# Recognition of a DUF4912 domain by a minibinder

An exposed leucine on a strand of this DUF4912 domain-containing protein from Eubacteriales offers a nonpolar foothold to a 77-residue minibinder.

Target: MDHQHIPVPLPPDYHENALFLLVQSPRVLYVYWELSPGLKDLLEKKEKVQIRLNIEGRGPFYTTEFNMSQKSFYFSDVEPGLTYNCEIGIISHDNLFYPLLRSNSVSTPLDRPADGRTLAEAPPDNLPSSSSWGLPKDDK

Starting binder: SLQEALVIAEFASGNLDPFTAEIDDNGELLVDVEKLNYLYDENGSDVVELYVFRLVEDPETGELRPVYVAAVEVERQ

Backbone model:
């Protein structure tokens, strides 16, 4: 028997779905979203829906249940100096993650502020950072 | 030319069955009849909701990313 296809007309749907990822600090990312009614209907009816923060080139860093009643989420304790993206997706019955929405990529800055007034760092030794605190007050 | 699409088939049972399909130049989703009949039989239903996502190449990474298009209900013929 020949395989046949049926054409299924698609209604026009111009409501944009958006997932935006922003850097708040070297260790904190902020994500917010806007979902069309159609995508809300899919996600609301059931299923395991996850939001995932991925390190590009490495894979998932943090995964949690997606809470559609919220409009945004904070990822705390992320690693500085890395590039991330975020995905919202479903876990199907075959236990595979299917991303349905993906954010822009962002890169966290390094967690070491430029300190242009730091005295030249001594050769590496065991002095803790508190040695900056213990510099003796000069008698003049 | 044909556009790759991801389709999430949802049944009243709550099962979600992902599959790939194509959208033609007229903007219609082309769905394999045998695939649909298999899904109807497997899920004990004559009605499925299809959530359709266009697969678009990310110009920076080359990875396909889904872009939601529409939801459509399809009754068994």
């Amino acid at each position: 028997m020949d395989h046949q296809h049926i054409p299924v007309p698609l209604p026009p749907d111009y409501h944009e779905n958006a997932l935006f990822l922003l850097v708040q600090s070297p260790r904190v990312l902020y994500v917010y979203w806007e979902l069309s009614p159609g995508l809300k209907d899919l996600l609301e009816k059931k299923e395991k829906v996850q939001i995932r923060l991925n390190i590009e080139g490495r894979g998932p860093f943090y995964t949690t249940e997606f809470n559609m009643s919220q409009k945004s989420f904070y990822f705390s304790d992320v690693e500085p100096g890395l590039t991330y993206n975020c995905e919202i997706g479903i876990i199907s019955h075959d236990n595979l993650f299917y991303p349905l929405l993906r954010s822009n990529s962002v890169s966290t800055p390094l967690d070491r502020p430029a300190d242009g007034r730091t005295l030249a760092e001594a050769p590496p030794d065991n002095l803790p950072s508190s040695s900056s605190w213990g510099l003796p007050k000069d008698d003049k | 030319s044909l556009q790759e699409a991801l389709v999430i088939a949802e049944f009243a049972s709550g099962n979600l069955d992902p599959f790939t399909a194509e959208i033609d130049d007229n903007g219609e989703l082309l769905v394999d009849v045998e695939k649909l009949n298999y899904l109807y039989d497997e899920n004990g239903s004559d009605v499925v909701e299809l959530y359709v996502f266009r697969l678009v190449e990310d110009p920076e990474t080359g990875e396909l990313r889904p872009v939601y298009v529409a939801a459509v209900e399809v009754e068994r013929q």

Binder I8, F53 and P66 gather around that leucine, target L100, while binder strand 3 pairs with the target's N-terminal strand. All structures and binding effects here come from computational modelling, not measurement. Each step mutates the baseline, the best binder so far.

## G14A

Binder G14 lies in a loop without steady target contact. Predicted affinity improves, and G14A enters the baseline. Alanine makes no steady contact either, but binder I8 gains target L42. The methyl group may help indirectly by restricting the loop.

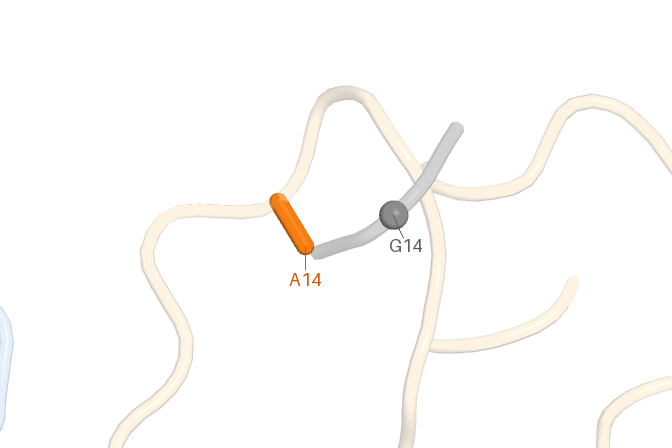
G14A, with the old binder overlaid on the new pose: old side chains are gray, new ones orange and target residues blue, though none is near enough here. The close-ups each come from a single predicted structure, whose polar contacts are dashed; the discussion ignores those that don't recur across predictions.

## P66L/Y68S/A70Q

On binder strand 5, P66 touches target L100, Y68 covers target G38 and L39, and A70 meets target P11. The mutant is predicted to bind far more weakly and is dropped. It has no reliable pose. Lost nonpolar packing is a plausible cause, though no single mutation can be blamed.

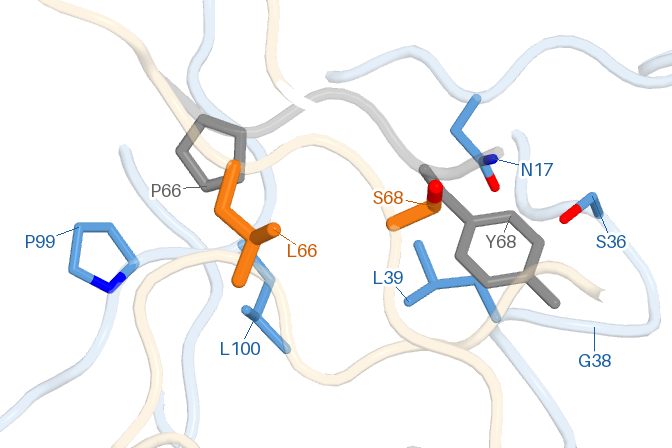
Y68S and P66L overlaid on the earlier pose, near target G38, L39 and L100.

## I8L/D32N

Binder I8, on strand 1, rests against target L42 and L100; D32, on strand 3, grazes target Q4 and H5. The model suggests much less avid binding, so the baseline stands. The mutant's placement is uncertain. Leucine's different branching or the lost charge could be responsible.

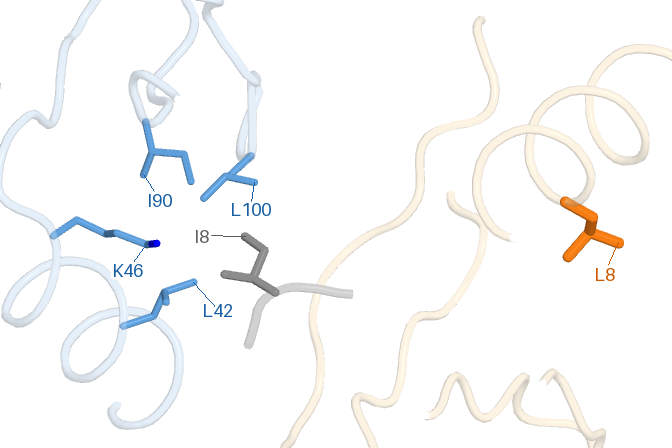
I8L overlaid on the earlier pose, near target L42, I90 and L100.

## Y68F/A71K

Binder Y68 covers target G38 and L39, while nearby A71 has no steady partner. The predicted hold tightens, and both mutations are kept. F68 preserves the packing without a hydroxyl. K71 forms a salt bridge with target D41, despite the like charge of target K45 close by, and binder R54 pairs with target D13. The ion pairs may explain the gain, but neither mutation is tested alone.

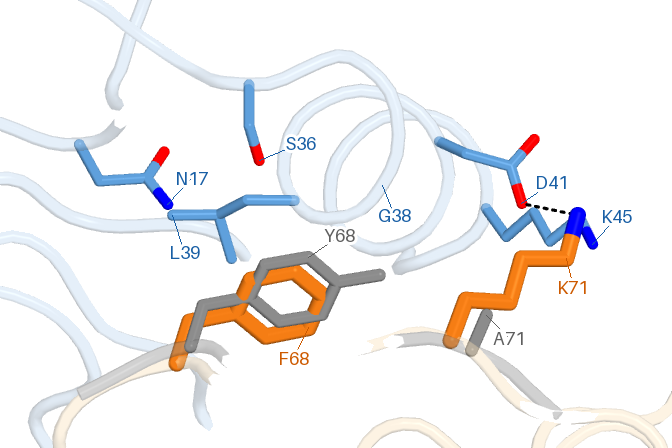
Y68F and A71K beside target G38, L39, D41 and K45.

## D32G

Binder D32 now hydrogen-bonds to target H3. With glycine here, modelled binding is greatly reduced, and the mutation is discarded. The binder docks differently, with G32 brushing target W133. A lost bond or a more flexible strand may unsettle this baseline.

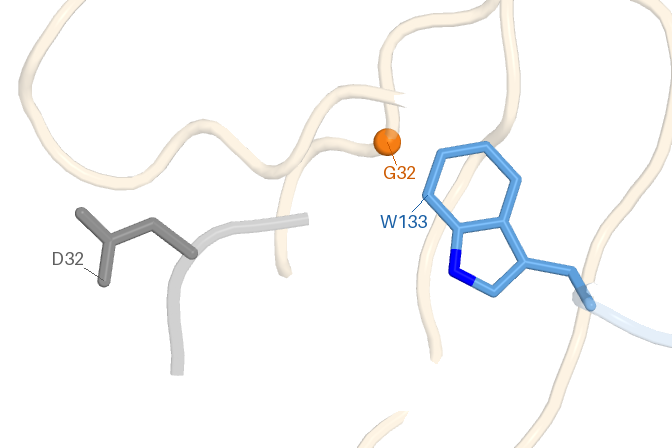
D32G near target W133, with the old binder overlaid on the new pose.

## F11D/S13D/N15E

In one binder loop, F11 and S13 lack steady contacts, and N15 hydrogen-bonds to target K46. Predicted affinity rises, and the trio joins the baseline. D11 makes a salt bridge with target K46, which binder E10 gives up, and a hydrogen bond to target H93. E15 leans on that histidine, while binder D13 stays free. An acidic loop plausibly suits this lysine and histidine patch, although the credit cannot be divided.

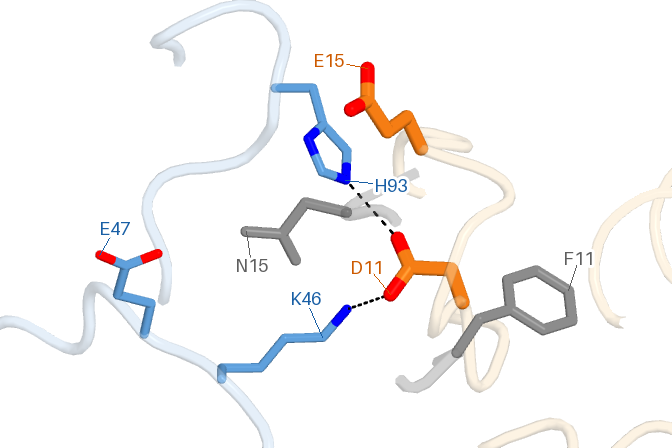
N15E and F11D beside target K46, E47 and H93.

## E28N/D32G

On binder strand 3, E28 lies against target P7 and V8, and D32 now only skims target H3, Q4 and H5. This variant is a far weaker predicted binder and is set aside. The pose changes, leaving both new residues without steady contacts. Strand pairing may suffer, since asparagine and glycine both favor strands poorly.

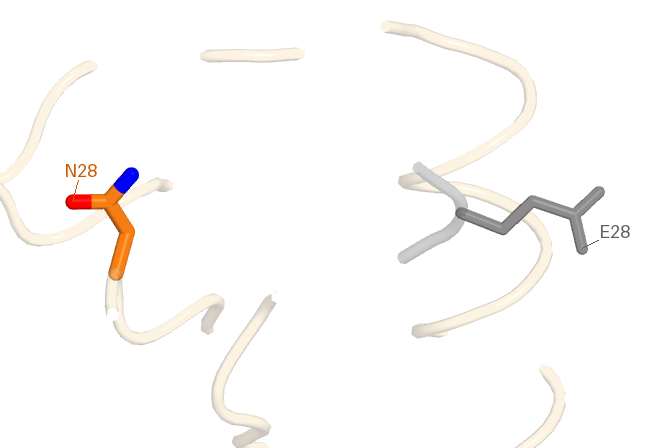
E28N, with the old binder overlaid on the new pose and no target residue near enough to draw.

## A14G/D32G/N37D

Binder A14 and N37, the latter in helix 1, have no steady partners; D32 skims the target's N-terminus. The mutant is expected to bind about as before, and the baseline stays. G32 remains near target Q4 and H5, D37 is free, and G14 grazes target K48. Binder L16 gains target L42 and I90, while D17 loses target S92 and H93. The cost of D32G evidently depends on context, perhaps being offset here by the rearranged loop.

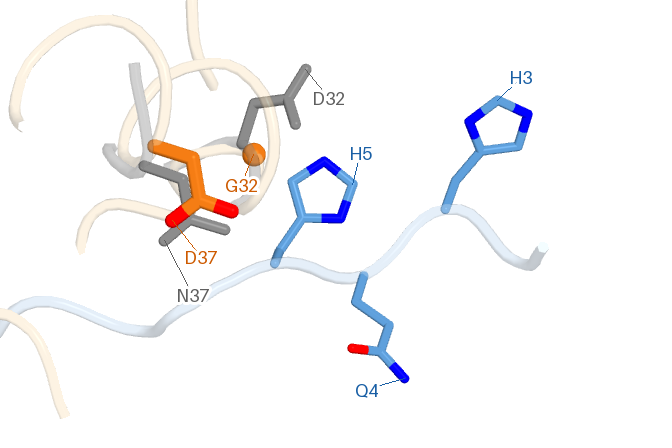
D32G and N37D beside target H3, Q4 and H5.

## A14G/E28N/E75R

Binder E28 touches target P7 and V8, whereas A14 and E75, on strand 5, lack steady contacts. The predicted hold is neither tighter nor looser, so nothing is adopted. N28 retains target P7 and R75 finds no partner. Binder L16 again gains contacts as D17 loses them, suggesting that G14 permits an alternative loop arrangement.

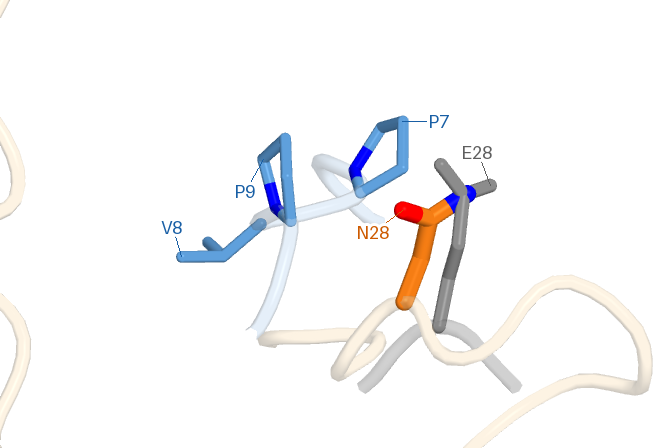
E28N beside target P7, V8 and P9.

## E10I/E49L/F68Q

Binder E10 rests on target K45, E49 on strand 4 forms a salt bridge with it, and F68 touches target G38. Modelled binding is reduced, and the baseline stands. I10 still meets the lysine, but L49 loses contact and binder Y51 loses its hydrogen bond to it. Q68 turns to target Y14 and E16, hydrogen-bonding with the latter. These contacts apparently fail to repay the losses along the target helix.

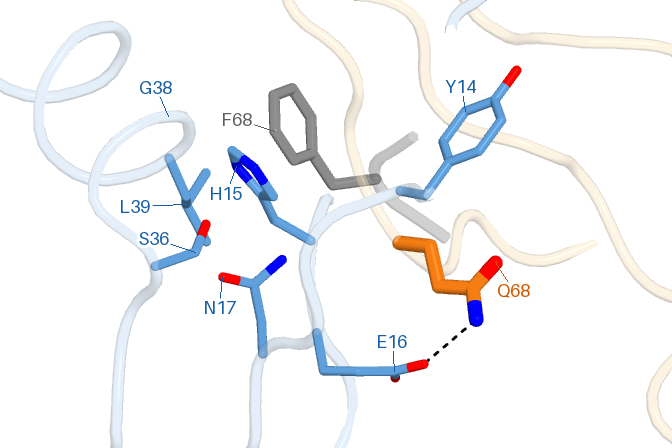
F68Q among target Y14, E16, G38 and L39.

## D32G/V33I

Binder D32 skims the target's N-terminus. V33, in helix 1, makes a backbone hydrogen bond with target Q4 and nestles against Q4, H5 and I6. Predicted affinity falls steeply, and the pair is rejected. In a different pose, G32 is free and I33 meets target F20, L22 and N104. Because D32G alone has displaced the binder before, isoleucine's bulk need not be the cause.

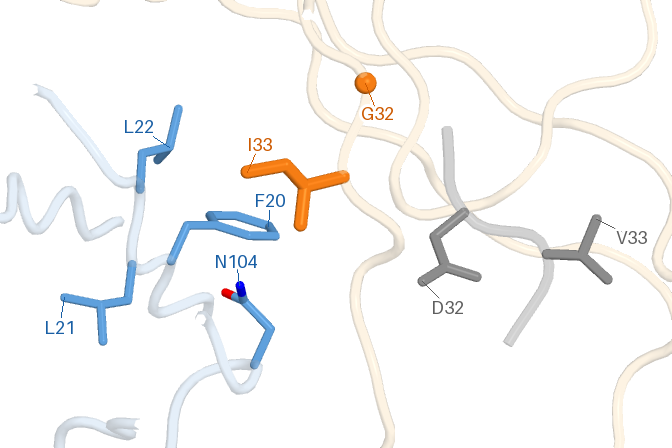
V33I and D32G near target F20, L22 and N104, with the old binder overlaid on the new pose.

## I8M/P18Y/F68V

Binder I8 touches target L42 and L100, loop residue P18 touches target S92 and Y98, and F68 touches target G38. The variant is a much weaker binder in the model and is dropped. No dependable pose emerges. All the replacements can still pack, so shape may matter beyond hydrophobicity.

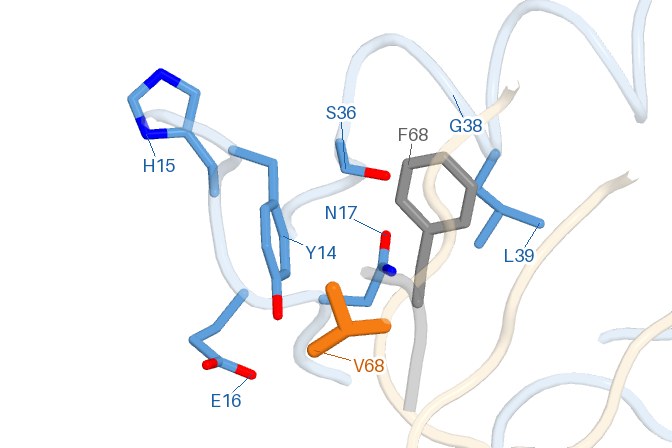
F68V near target N17, G38 and L39.

## D11E/E28K/R65H

Binder D11 engages target K46 and H93, E28 touches target P7 and V8, and R65 on strand 5 abuts the like-charged target R102. Binding is predicted to stay much the same, and the baseline is retained. E11 loses its partners, K28 keeps target P7, and H65 scarcely reaches the arginine. Relieved repulsion may offset the lost salt bridge.

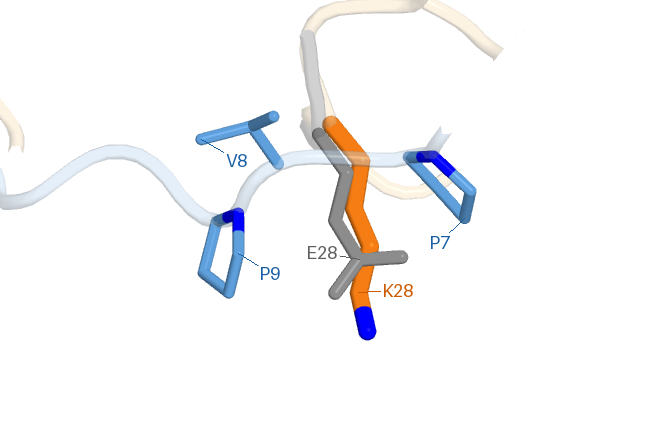
E28K beside target P7, V8 and P9.

## A9H/V67P/V74S

Binder A9, on strand 1, grazes target K46; on strand 5, V67 touches target H15 and V74 touches target V8. The computed hold is far looser, so the mutations are discarded. H9 still grazes the lysine, P67 moves to target L100 and L101, and S74 nearly loses contact. Proline, lacking an amide hydrogen, may distort the strand, while serine offers little nonpolar surface.

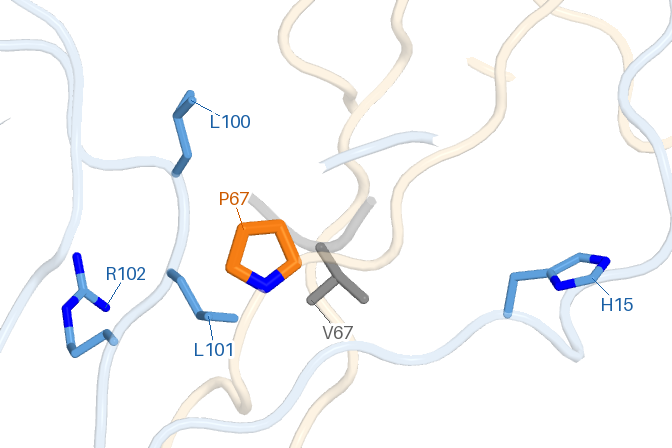
V67P among target H15, L100, L101 and R102.

## E10K/F68L

Binder E10 rests on target K45, and F68 on target G38. Modelled binding is sharply reduced, leaving the baseline in place. The pose shifts: K10 has no steady contact, L68 meets target Y14, F20 and Y32, and binder I8 leaves target L42 and L100. Repulsion between lysines, loss of the flat ring, or both could be responsible.

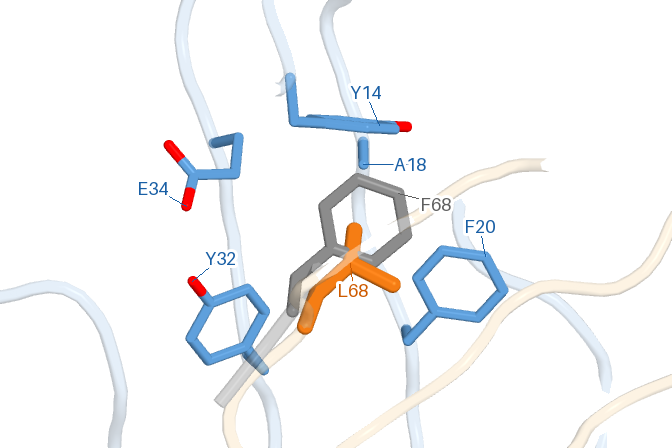
F68L near target Y14, F20 and Y32, with the old binder overlaid on the new pose.

## L29M/V31F/R54K

Binder L29 and V31 form backbone hydrogen bonds with target V8 and I6, respectively. L29 also touches target L10, and R54 on strand 4 pairs with target D13. Predicted affinity is essentially unchanged, and nothing is carried forward. M29 and F31 preserve the backbone bonds and add packing against target V8, while K54 loses the salt bridge. Gains and losses may cancel.

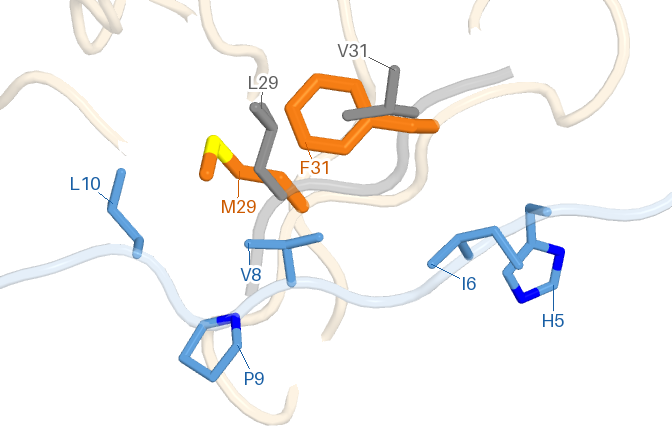
L29M and V31F along target I6, V8 and L10.

## What the target asks of a binder

The best design carries F11D/S13D/G14A/N15E/Y68F/A71K and is predicted to bind far better than the starting binder.

Final binder: SLQEALVIAEDADAELDPFTAEIDDNGELLVDVEKLNYLYDENGSDVVELYVFRLVEDPETGELRPVFVAKVEVERQ

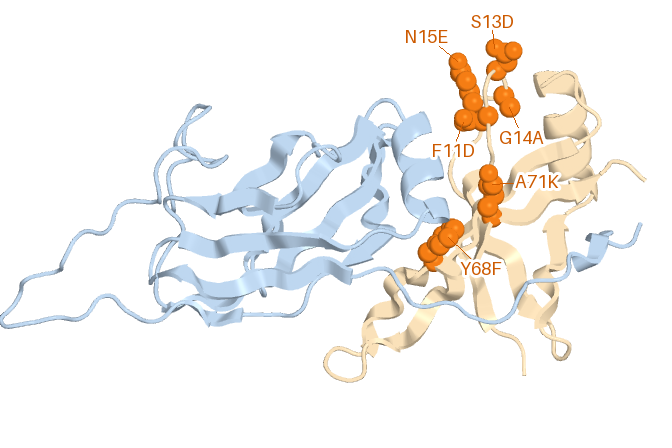
The final complex, with the target pale blue, the binder pale orange and mutated side chains as orange spheres.

The predictions favor backbone pairing of binder positions 29, 31 and 33 with target V8, I6 and Q4, with some freedom in the side chains at 28, 29 and 31. They favor nonpolar I8, F53 and P66 around target L100, an aromatic ring at 68 against target G38, and valine at 74 against target V8.

At the rim, the favored binder has an acidic loop at 11–15 facing target K46 and H93, glutamate at 49 for target K45, and lysine at 71 for target D41.

Replacing I8, removing the ring at 68, and introducing lysine at 10 or proline at 67 all accompany predicted losses, though only in combination with other mutations. Glycine at 32 usually displaces the modelled binder and is best avoided.